Scientist: The target is the bacterial sulfur carrier protein ThiS.

Target sequence: MNVVINQAPHDLPDGATVADAIARIAARPPFAVAVNTTFVPRTRHAVHTLHDGDRVEIIAPVTGG

Starting binder sequence: MSKKEKIKLIKELVKKMIKDFGKKTKGRPVSEILIKMFVKAVNEALKNADKFNIERARKEYALYPDDKEESPEQILMEEILFLKVALQQ

Computed backbone of the complex, before any changes:
């Protein structure tokens, strides 16, 4: 399935979760996640299933440098 | 709602976010990077108050569960994201 993570397209296996999106971009704690502008609590990351066309935003404090 | 009223409500939300974050730190410092990210998010919300969905942000923030195991850094990242997504509509 195709999702948008931080405004970039990614291809994830069908049935992938928010946790899989976090791993795809190698985000490290602390991070916050929203799917289609709806917050996903930390305790839900491993069970929140993504769907084709979902827009995932993952923010974390680490920037290049 | 006028731009002035939106700015007032955004400031009230930010005051509550700071209070909630402060309760979790228990006086220990957090990284300057996180603080700068929060200040930047607040400034963007105030600069773009006409585009900021204050009603949604207040509703979603009030409904967010208190996770006792979250670090103060995690809470601050969530507060930053609350501000950011409210600008995206």
């Amino acid at each position: 399935m195709n999702v948008v993570i931080n405004q970039a397209p990614h291809d994830l296996p069908d049935g992938a979760t928010v946790a899989d999106a976090i791993a795809r971009i190698a985000a490290r704690p602390p991070f916050a996640v929203a799917v289609n502008t709806t917050f996903v609590p930390r305790t839900r990351h491993a069970v929140h299933t993504l769907h084709d066309g979902d827009r995932v935003e993952i923010i974390a404090p680490v920037t290049g440098g | 709602m006028s731009k002035k009223e939106k700015i007032k409500l955004i400031k009230e939300l930010v005051k509550k976010m700071i209070k909630d974050f402060g309760k979790k730190t228990k006086g220990r410092p957090v990284s300057e990077i996180l603080i700068k990210m929060f200040v930047k998010a607040v400034n963007e919300a105030l600069k773009n108050a006409d585009k900021f969905n204050i009603e949604r942000a207040r509703k979603e923030y009030a409904l967010y569960p208190d996770d006792k195991e979250e670090s103060p850094e995690q809470i601050l990242m969530e507060e930053i994201l609350f501000l950011k997504v409210a600008l995206q509509q």

All structures and binding outcomes here are computed rather than measured.

The first step is E73D, in the binder's fourth helix, where Glu73 rests against the target's Pro30. What happens?

Colleague: Predicted binding is reduced, so the starting design remains the running best. Asp73 still meets Pro30, but contacts shift elsewhere: the binder gains some with the target's Arg42 and loses some with its Thr37, Glu57 and Ile59. The shorter side chain may let the helix settle differently.

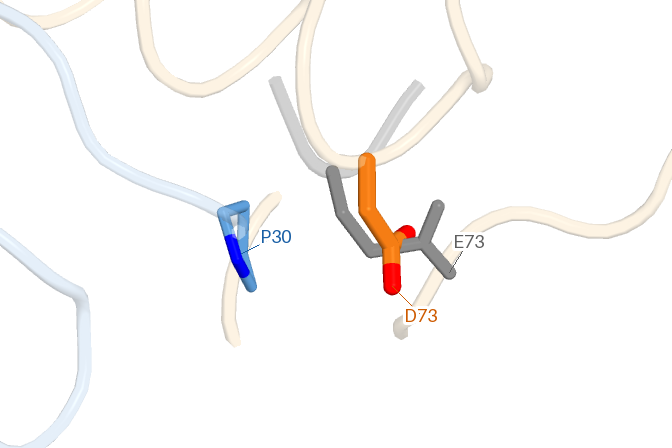
E73D beside the target's Pro30, with the old side chain gray, the new one orange and target residues blue. Only one of the repeated predictions is pictured each time, with dashes for its possible hydrogen bonds; some don't hold up in repeat predictions, and the text doesn't count them.

Scientist: What about M37G+K84G+Q88M? The binder's Met37 lies against the target's Pro61, while its Lys84 and Gln88 form a salt bridge and a hydrogen bond with the target's Glu57.

Colleague: That is a large predicted loss, and the binder can't be placed reliably. Removing both polar partners of Glu57 may matter, as may putting flexible glycines into helices, but this step can't separate the effects.

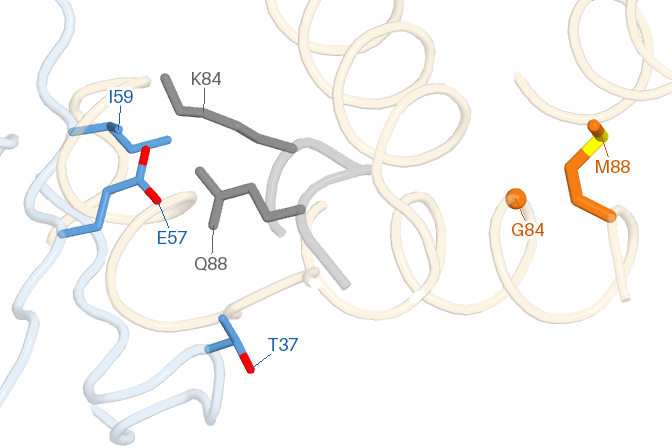
K84G and Q88M, overlaid on the earlier pose, near the target's Thr37, Glu57 and Ile59.

Scientist: Gln74, in the binder's fourth helix, hydrogen-bonds to the backbone of the target's Phe31. How does Q74E fare?

Colleague: It is predicted to weaken binding. Glu74 touches the target's Pro30 and forms a salt bridge with its Arg42, but the backbone bond is gone. A charged carboxylate can't donate a hydrogen bond as an amide can, and the new contacts apparently don't compensate.

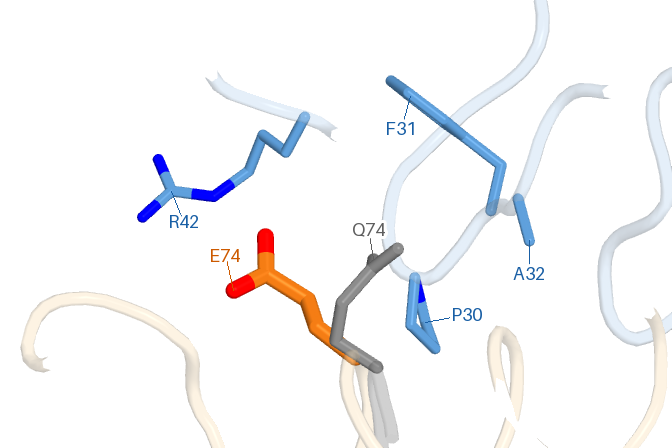
Q74E with the target's Pro30, Phe31, Ala32 and Arg42.

Scientist: And Q74N, which puts that same amide on a shorter side chain?

Colleague: This variant is also expected to be a weaker binder, so Gln74 stays. Asn74 lies against the target's Arg42 and makes no bond to its Phe31, probably for lack of reach. A new salt bridge from the binder's Glu70 to Arg42 doesn't appear to offset that.

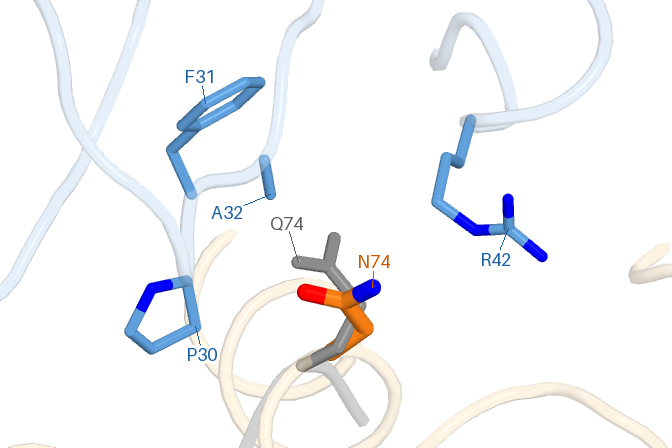
Q74N among the target's Pro30, Phe31, Ala32 and Arg42.

Scientist: Next is L81N. Leu81, further along that helix, sits on the target's Ala32, Val33, Ala34, Phe39 and Ile59.

Colleague: Predicted binding is greatly reduced, and no dependable arrangement of the complex emerges. Those target residues form a nonpolar patch, mostly on strands. Burying an amide there likely costs it its bonds to water while offering little in return.

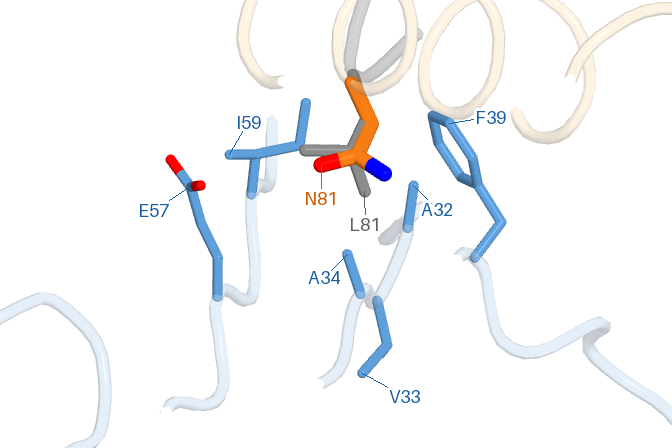
L81N, overlaid on the earlier pose, with the target's Ala32, Val33, Ala34, Phe39 and Ile59.

Scientist: What does E60N do? Glu60, in the binder's third helix, only grazes the target's Thr37 and Phe39.

Colleague: It brings a large predicted gain, and this variant becomes the running best. Asn60 hydrogen-bonds to the target backbone at Thr37 and Phe39 and nestles against Thr38 and Phe39. A short amide that both donates and accepts hydrogen bonds seems well matched to this exposed backbone. That apparently outweighs the binder's Arg56 losing its own backbone bond to Thr37, and its Tyr64 leaving the target's Pro41.

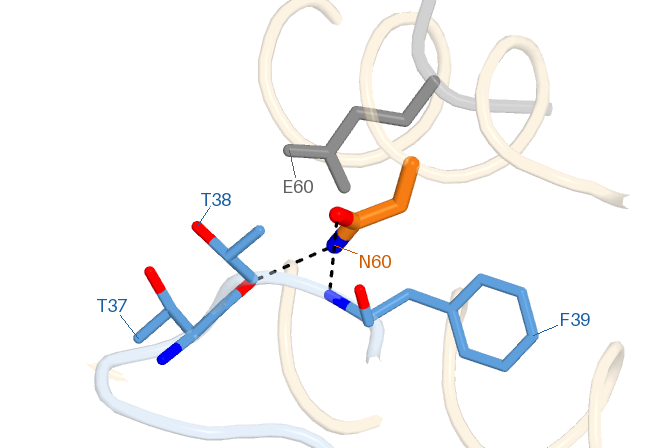
E60N alongside the target's Thr37, Thr38 and Phe39.

Scientist: On top of that comes L34V+Y64M+L81I. The binder's Leu34 touches the target's Pro61, Tyr64 in a binder loop meets the target's Phe39, and Leu81 covers the nonpolar patch.

Colleague: Predicted binding is improved, and all three mutations carry forward. Val34 and Met64 only brush their partners. Ile81 keeps the strand contacts but comes away from Phe39, and the binder's Lys84 picks up its salt bridge to the target's Glu57 again. The helix may sit better, though no single mutation can take the credit.

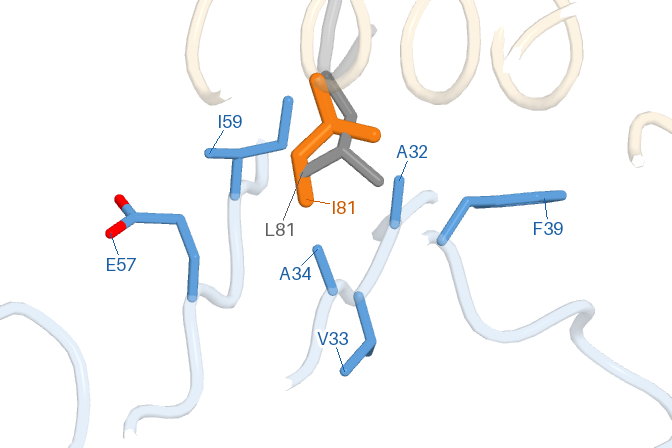
L81I against the target's Ala32, Val33, Ala34, Phe39, Glu57 and Ile59.

Scientist: How about M37L+E73D+V85T? On the target, Ala60 and Pro61 meet the binder's Met37, Pro30 meets its Glu73, and Thr37 meets its Val85.

Colleague: Predicted binding is essentially unchanged, so the running best stands. Leu37 holds on to Pro61, Asp73 to Pro30 and Thr85 to Thr37. The binder's Ile33 also reaches Pro61, while its Lys84 loses the salt bridge. The contacts don't explain why E73D is tolerated here but not alone in the starting design.

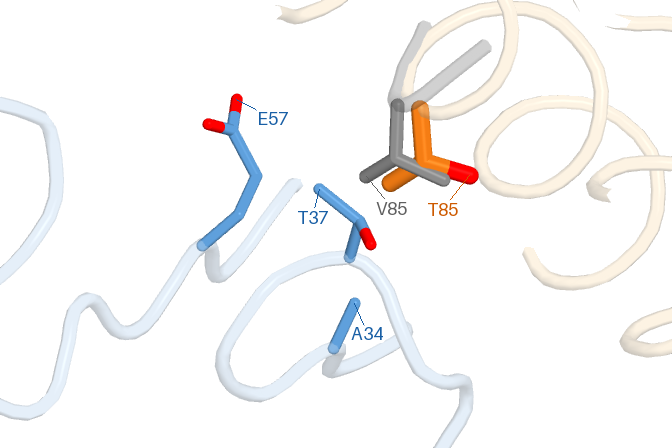
V85T near the target's Ala34, Thr37 and Glu57.

Scientist: Then D67I+F82I. Asp67, in a binder loop, has no consistent partner at this point, and the binder's Phe82 leans on the target's Phe39.

Colleague: The pair is predicted to strengthen binding and joins the running best. Ile67 reaches the target's Thr43, and Ile82 stays on Phe39. The binder's Leu63 and Met64 also close in on that ring, and its Gln74 meets the target's Arg42. A nonpolar loop residue and less bulk beside Phe39 may allow a snugger fit, but their shares are unknown.

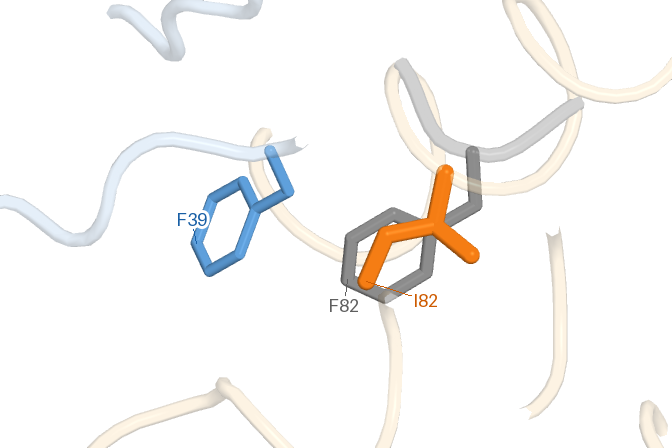
F82I next to the target's Phe39.

Scientist: What of E78S+I80R+V85R, all in the binder's fourth helix? Glu78, Ile80 and Val85 touch the target's Phe39, Ile59 and Thr37, respectively.

Colleague: That variant is predicted to bind far worse, with no trustworthy placement on the target. Long, charged arginines may crowd the edges of the nonpolar patch, although the serine could contribute too.

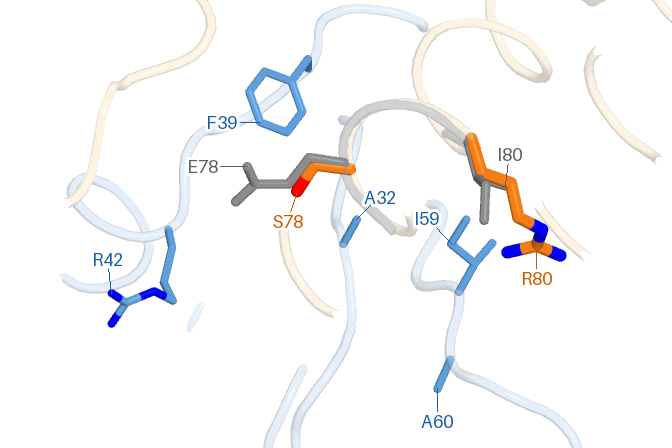
E78S and I80R, overlaid on the earlier pose, with the target's Ala32, Phe39, Arg42, Ile59 and Ala60.

Scientist: And K84H, at the binder lysine that pairs with the target's Glu57?

Colleague: There is no clear predicted gain or loss, and Lys84 is kept. His84 hydrogen-bonds to Glu57 and touches the target's Ile59, which the binder's Ile80 lets go. A hydrogen bond with some extra packing seems able to stand in for the salt bridge.

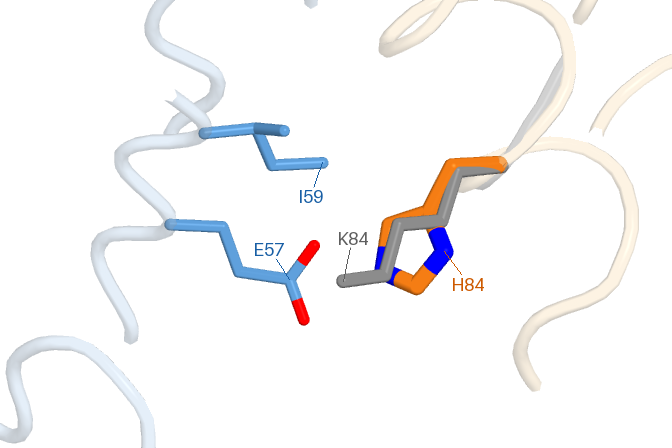
K84H with the target's Glu57 and Ile59.

Scientist: Now M37I+N60V+E73I. The binder's Met37 and Glu73 touch the target's Pro61 and Pro30, and its Asn60 bonds to the target backbone at Thr37 and Phe39.

Colleague: Predicted binding is sharply reduced, and the complex is too uncertain to read contacts from. Valine's side chain can't make the hydrogen bonds of Asn60, which is a plausible cause, but the other two mutations can't be cleared.

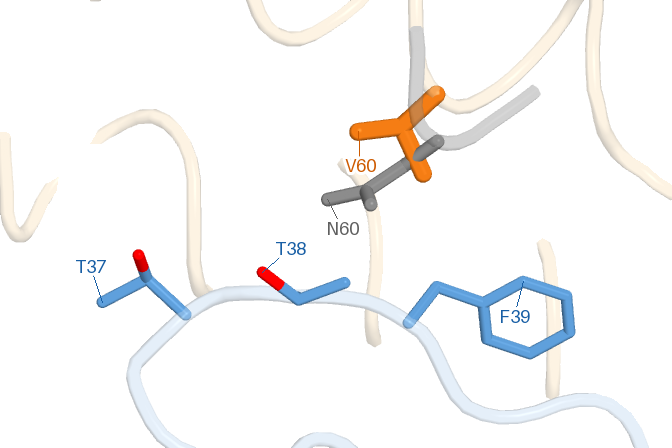
N60V by the target's Thr37, Thr38 and Phe39.

Scientist: What happens with M37Y+M64L+V85S? The binder's Met37, Met64 and Val85 lie against the target's Pro61, Phe39 and Thr37, in that order.

Colleague: It is expected to bind about as well as the running best, and isn't adopted. Each new side chain keeps its predecessor's partner, suggesting some freedom of size at these positions. New contacts with the target's Arg42 may balance those lost with its Thr43 and Glu57.

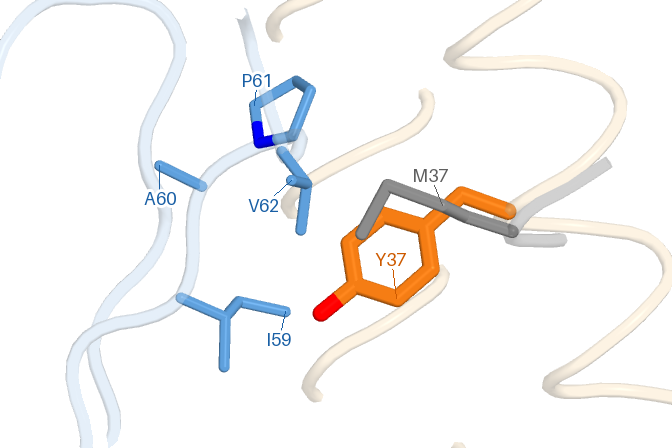
M37Y near the target's Ile59, Ala60, Pro61 and Val62.

Scientist: Consider N60I+Q74W+I81M. The binder's Asn60 and Gln74 both bond to the target backbone, and its Ile81 occupies the nonpolar patch.

Colleague: The result is a predicted loss. Ile60 touches the target's Phe39 but makes no hydrogen bonds, and the binder's nearby Arg56 and Leu63 lose their contacts. Trp74 spreads over the target's Pro29, Pro30, Phe31 and Arg42, while Met81 covers the same residues as Ile81. Losing the Asn60 bonds is the likeliest reason, though it isn't isolated here.

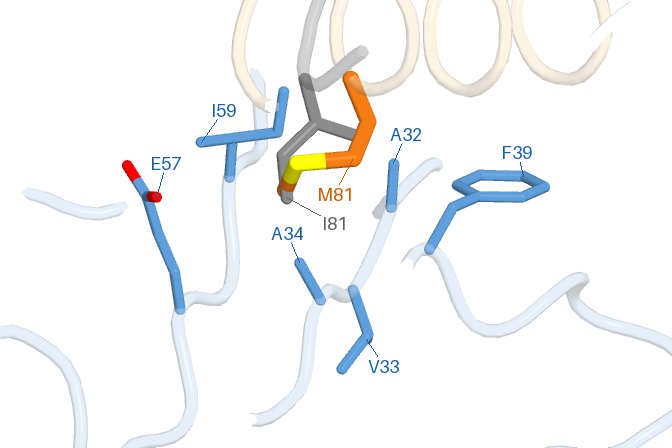
I81M against the target's Ala32, Val33, Ala34, Phe39, Glu57 and Ile59.

Scientist: How does E73D+M77L+Q89D compare? The binder's Glu73 meets the target's Pro30, and its Met77 spans the target's Pro30, Ile59, Ala60 and Pro61. Gln89, at the binder's tip, skims the target's Thr37.

Colleague: Predicted binding stays about level, and the running best is retained. Leu77 keeps the methionine's contacts and adds the target's Phe31, while both aspartates make only glancing contact. Leucine appears able to fill the same nonpolar space, at least in this combination.

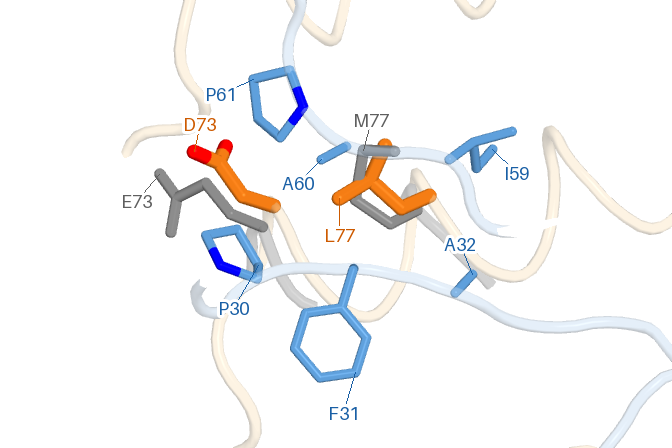
M77L and E73D with the target's Pro30, Phe31, Ile59, Ala60 and Pro61.

Scientist: What about Q88K? Gln88, just past the binder's fourth helix, hydrogen-bonds to the target's Glu57.

Colleague: It is predicted to bind about equally well, so Gln88 stays. Lys88 forms a salt bridge with Glu57, while the binder's Lys84 shifts its packing from Glu57 to the target's Ile59. With one lysine already there, a second positive charge may add little.

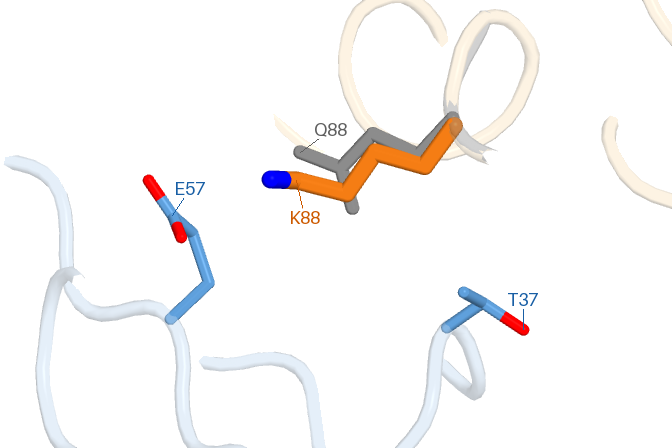
Q88K near the target's Thr37 and Glu57.

Scientist: And Q74W by itself? The binder's Gln74 bonds to the target's Phe31 backbone and touches its Arg42.

Colleague: Predicted binding is effectively unchanged, and Gln74 remains. Trp74 gives up the bond but lies across the target's Pro29, Pro30, Phe31 and Arg42. Its broad ring may repay that loss in a way that glutamate and asparagine don't. This also suggests that the predicted loss with N60I+Q74W+I81M owes more to the other two mutations.

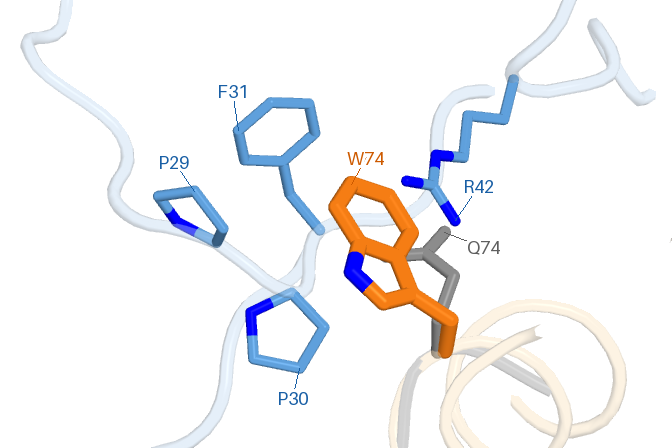
Q74W with the target's Pro29, Pro30, Phe31 and Arg42.

Scientist: What does L63F+I67V+E78D do? The binder's Leu63 and Glu78 both touch the target's Phe39, and its Ile67 touches the target's Thr43.

Colleague: It is expected to be neither a stronger nor a weaker binder, and isn't carried forward. Phe63 and Asp78 stay on Phe39, with Phe63 also reaching the target's Thr38. Val67 only just reaches the target's Arg42 and Thr43, and the binder's Gln74 leaves Arg42. Small gains and losses in packing may cancel.

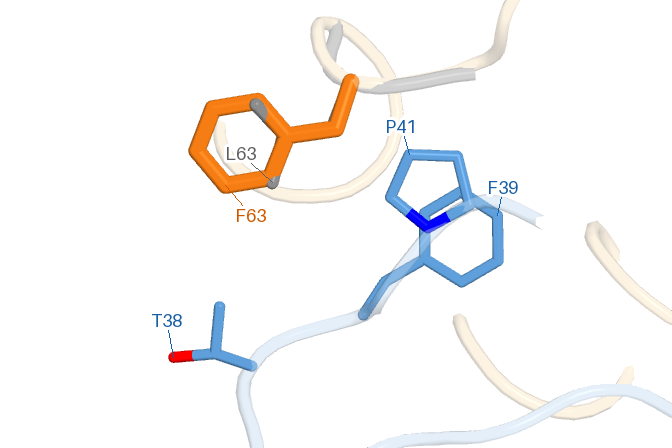
L63F beside the target's Thr38, Phe39 and Pro41.

Scientist: Which design is best overall?

Colleague: The one carrying L34V+E60N+Y64M+D67I+L81I+F82I. It is predicted to bind far better than the starting design, and its interface is modelled with confidence.

Final binder sequence: MSKKEKIKLIKELVKKMIKDFGKKTKGRPVSEIVIKMFVKAVNEALKNADKFNIERARKNYALMPDIKEESPEQILMEEIIILKVALQQ

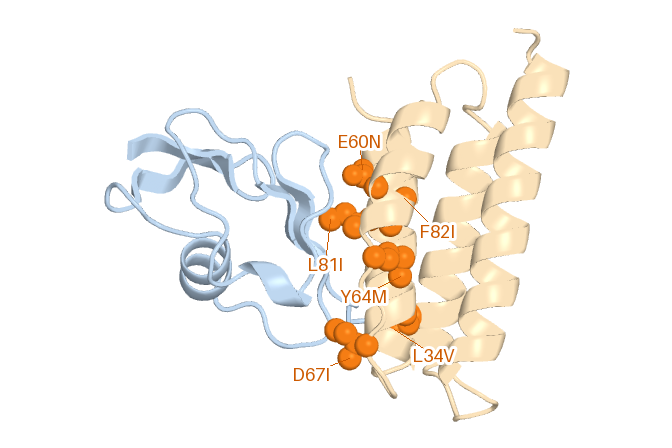
The whole final complex, with the target pale blue, the binder pale orange and side chains that differ from the start as orange spheres.

Scientist: So what does this target want from a binder?

Colleague: The predictions favor a nonpolar helix face laid across the target's strands, with hydrogen bonds around it. Binder position 81 is central and suits isoleucine or leucine, supported by methionine or leucine at 77 and isoleucine at 80. Nonpolar side chains at binder positions 63, 64 and 82 surround the target's Phe39, and isoleucine at 67 reaches its Thr43.

The clearest predicted gain from a single mutation is asparagine at binder position 60, bonding to the target backbone at Thr37 and Phe39. Binder position 74 favors glutamine for its backbone bond or tryptophan for its broad contact. Positions 84 and 88 suit hydrogen-bond donors or positive charges facing the target's Glu57, while binder positions 37 and 85 accept several sizes.

The predictions argue against asparagine at 81, and against glutamate or asparagine at 74. Less certainly, since the evidence comes from combined mutations, they also disfavor nonpolar replacements at 60, glycines at 37 and 84, and arginines at 80 and 85.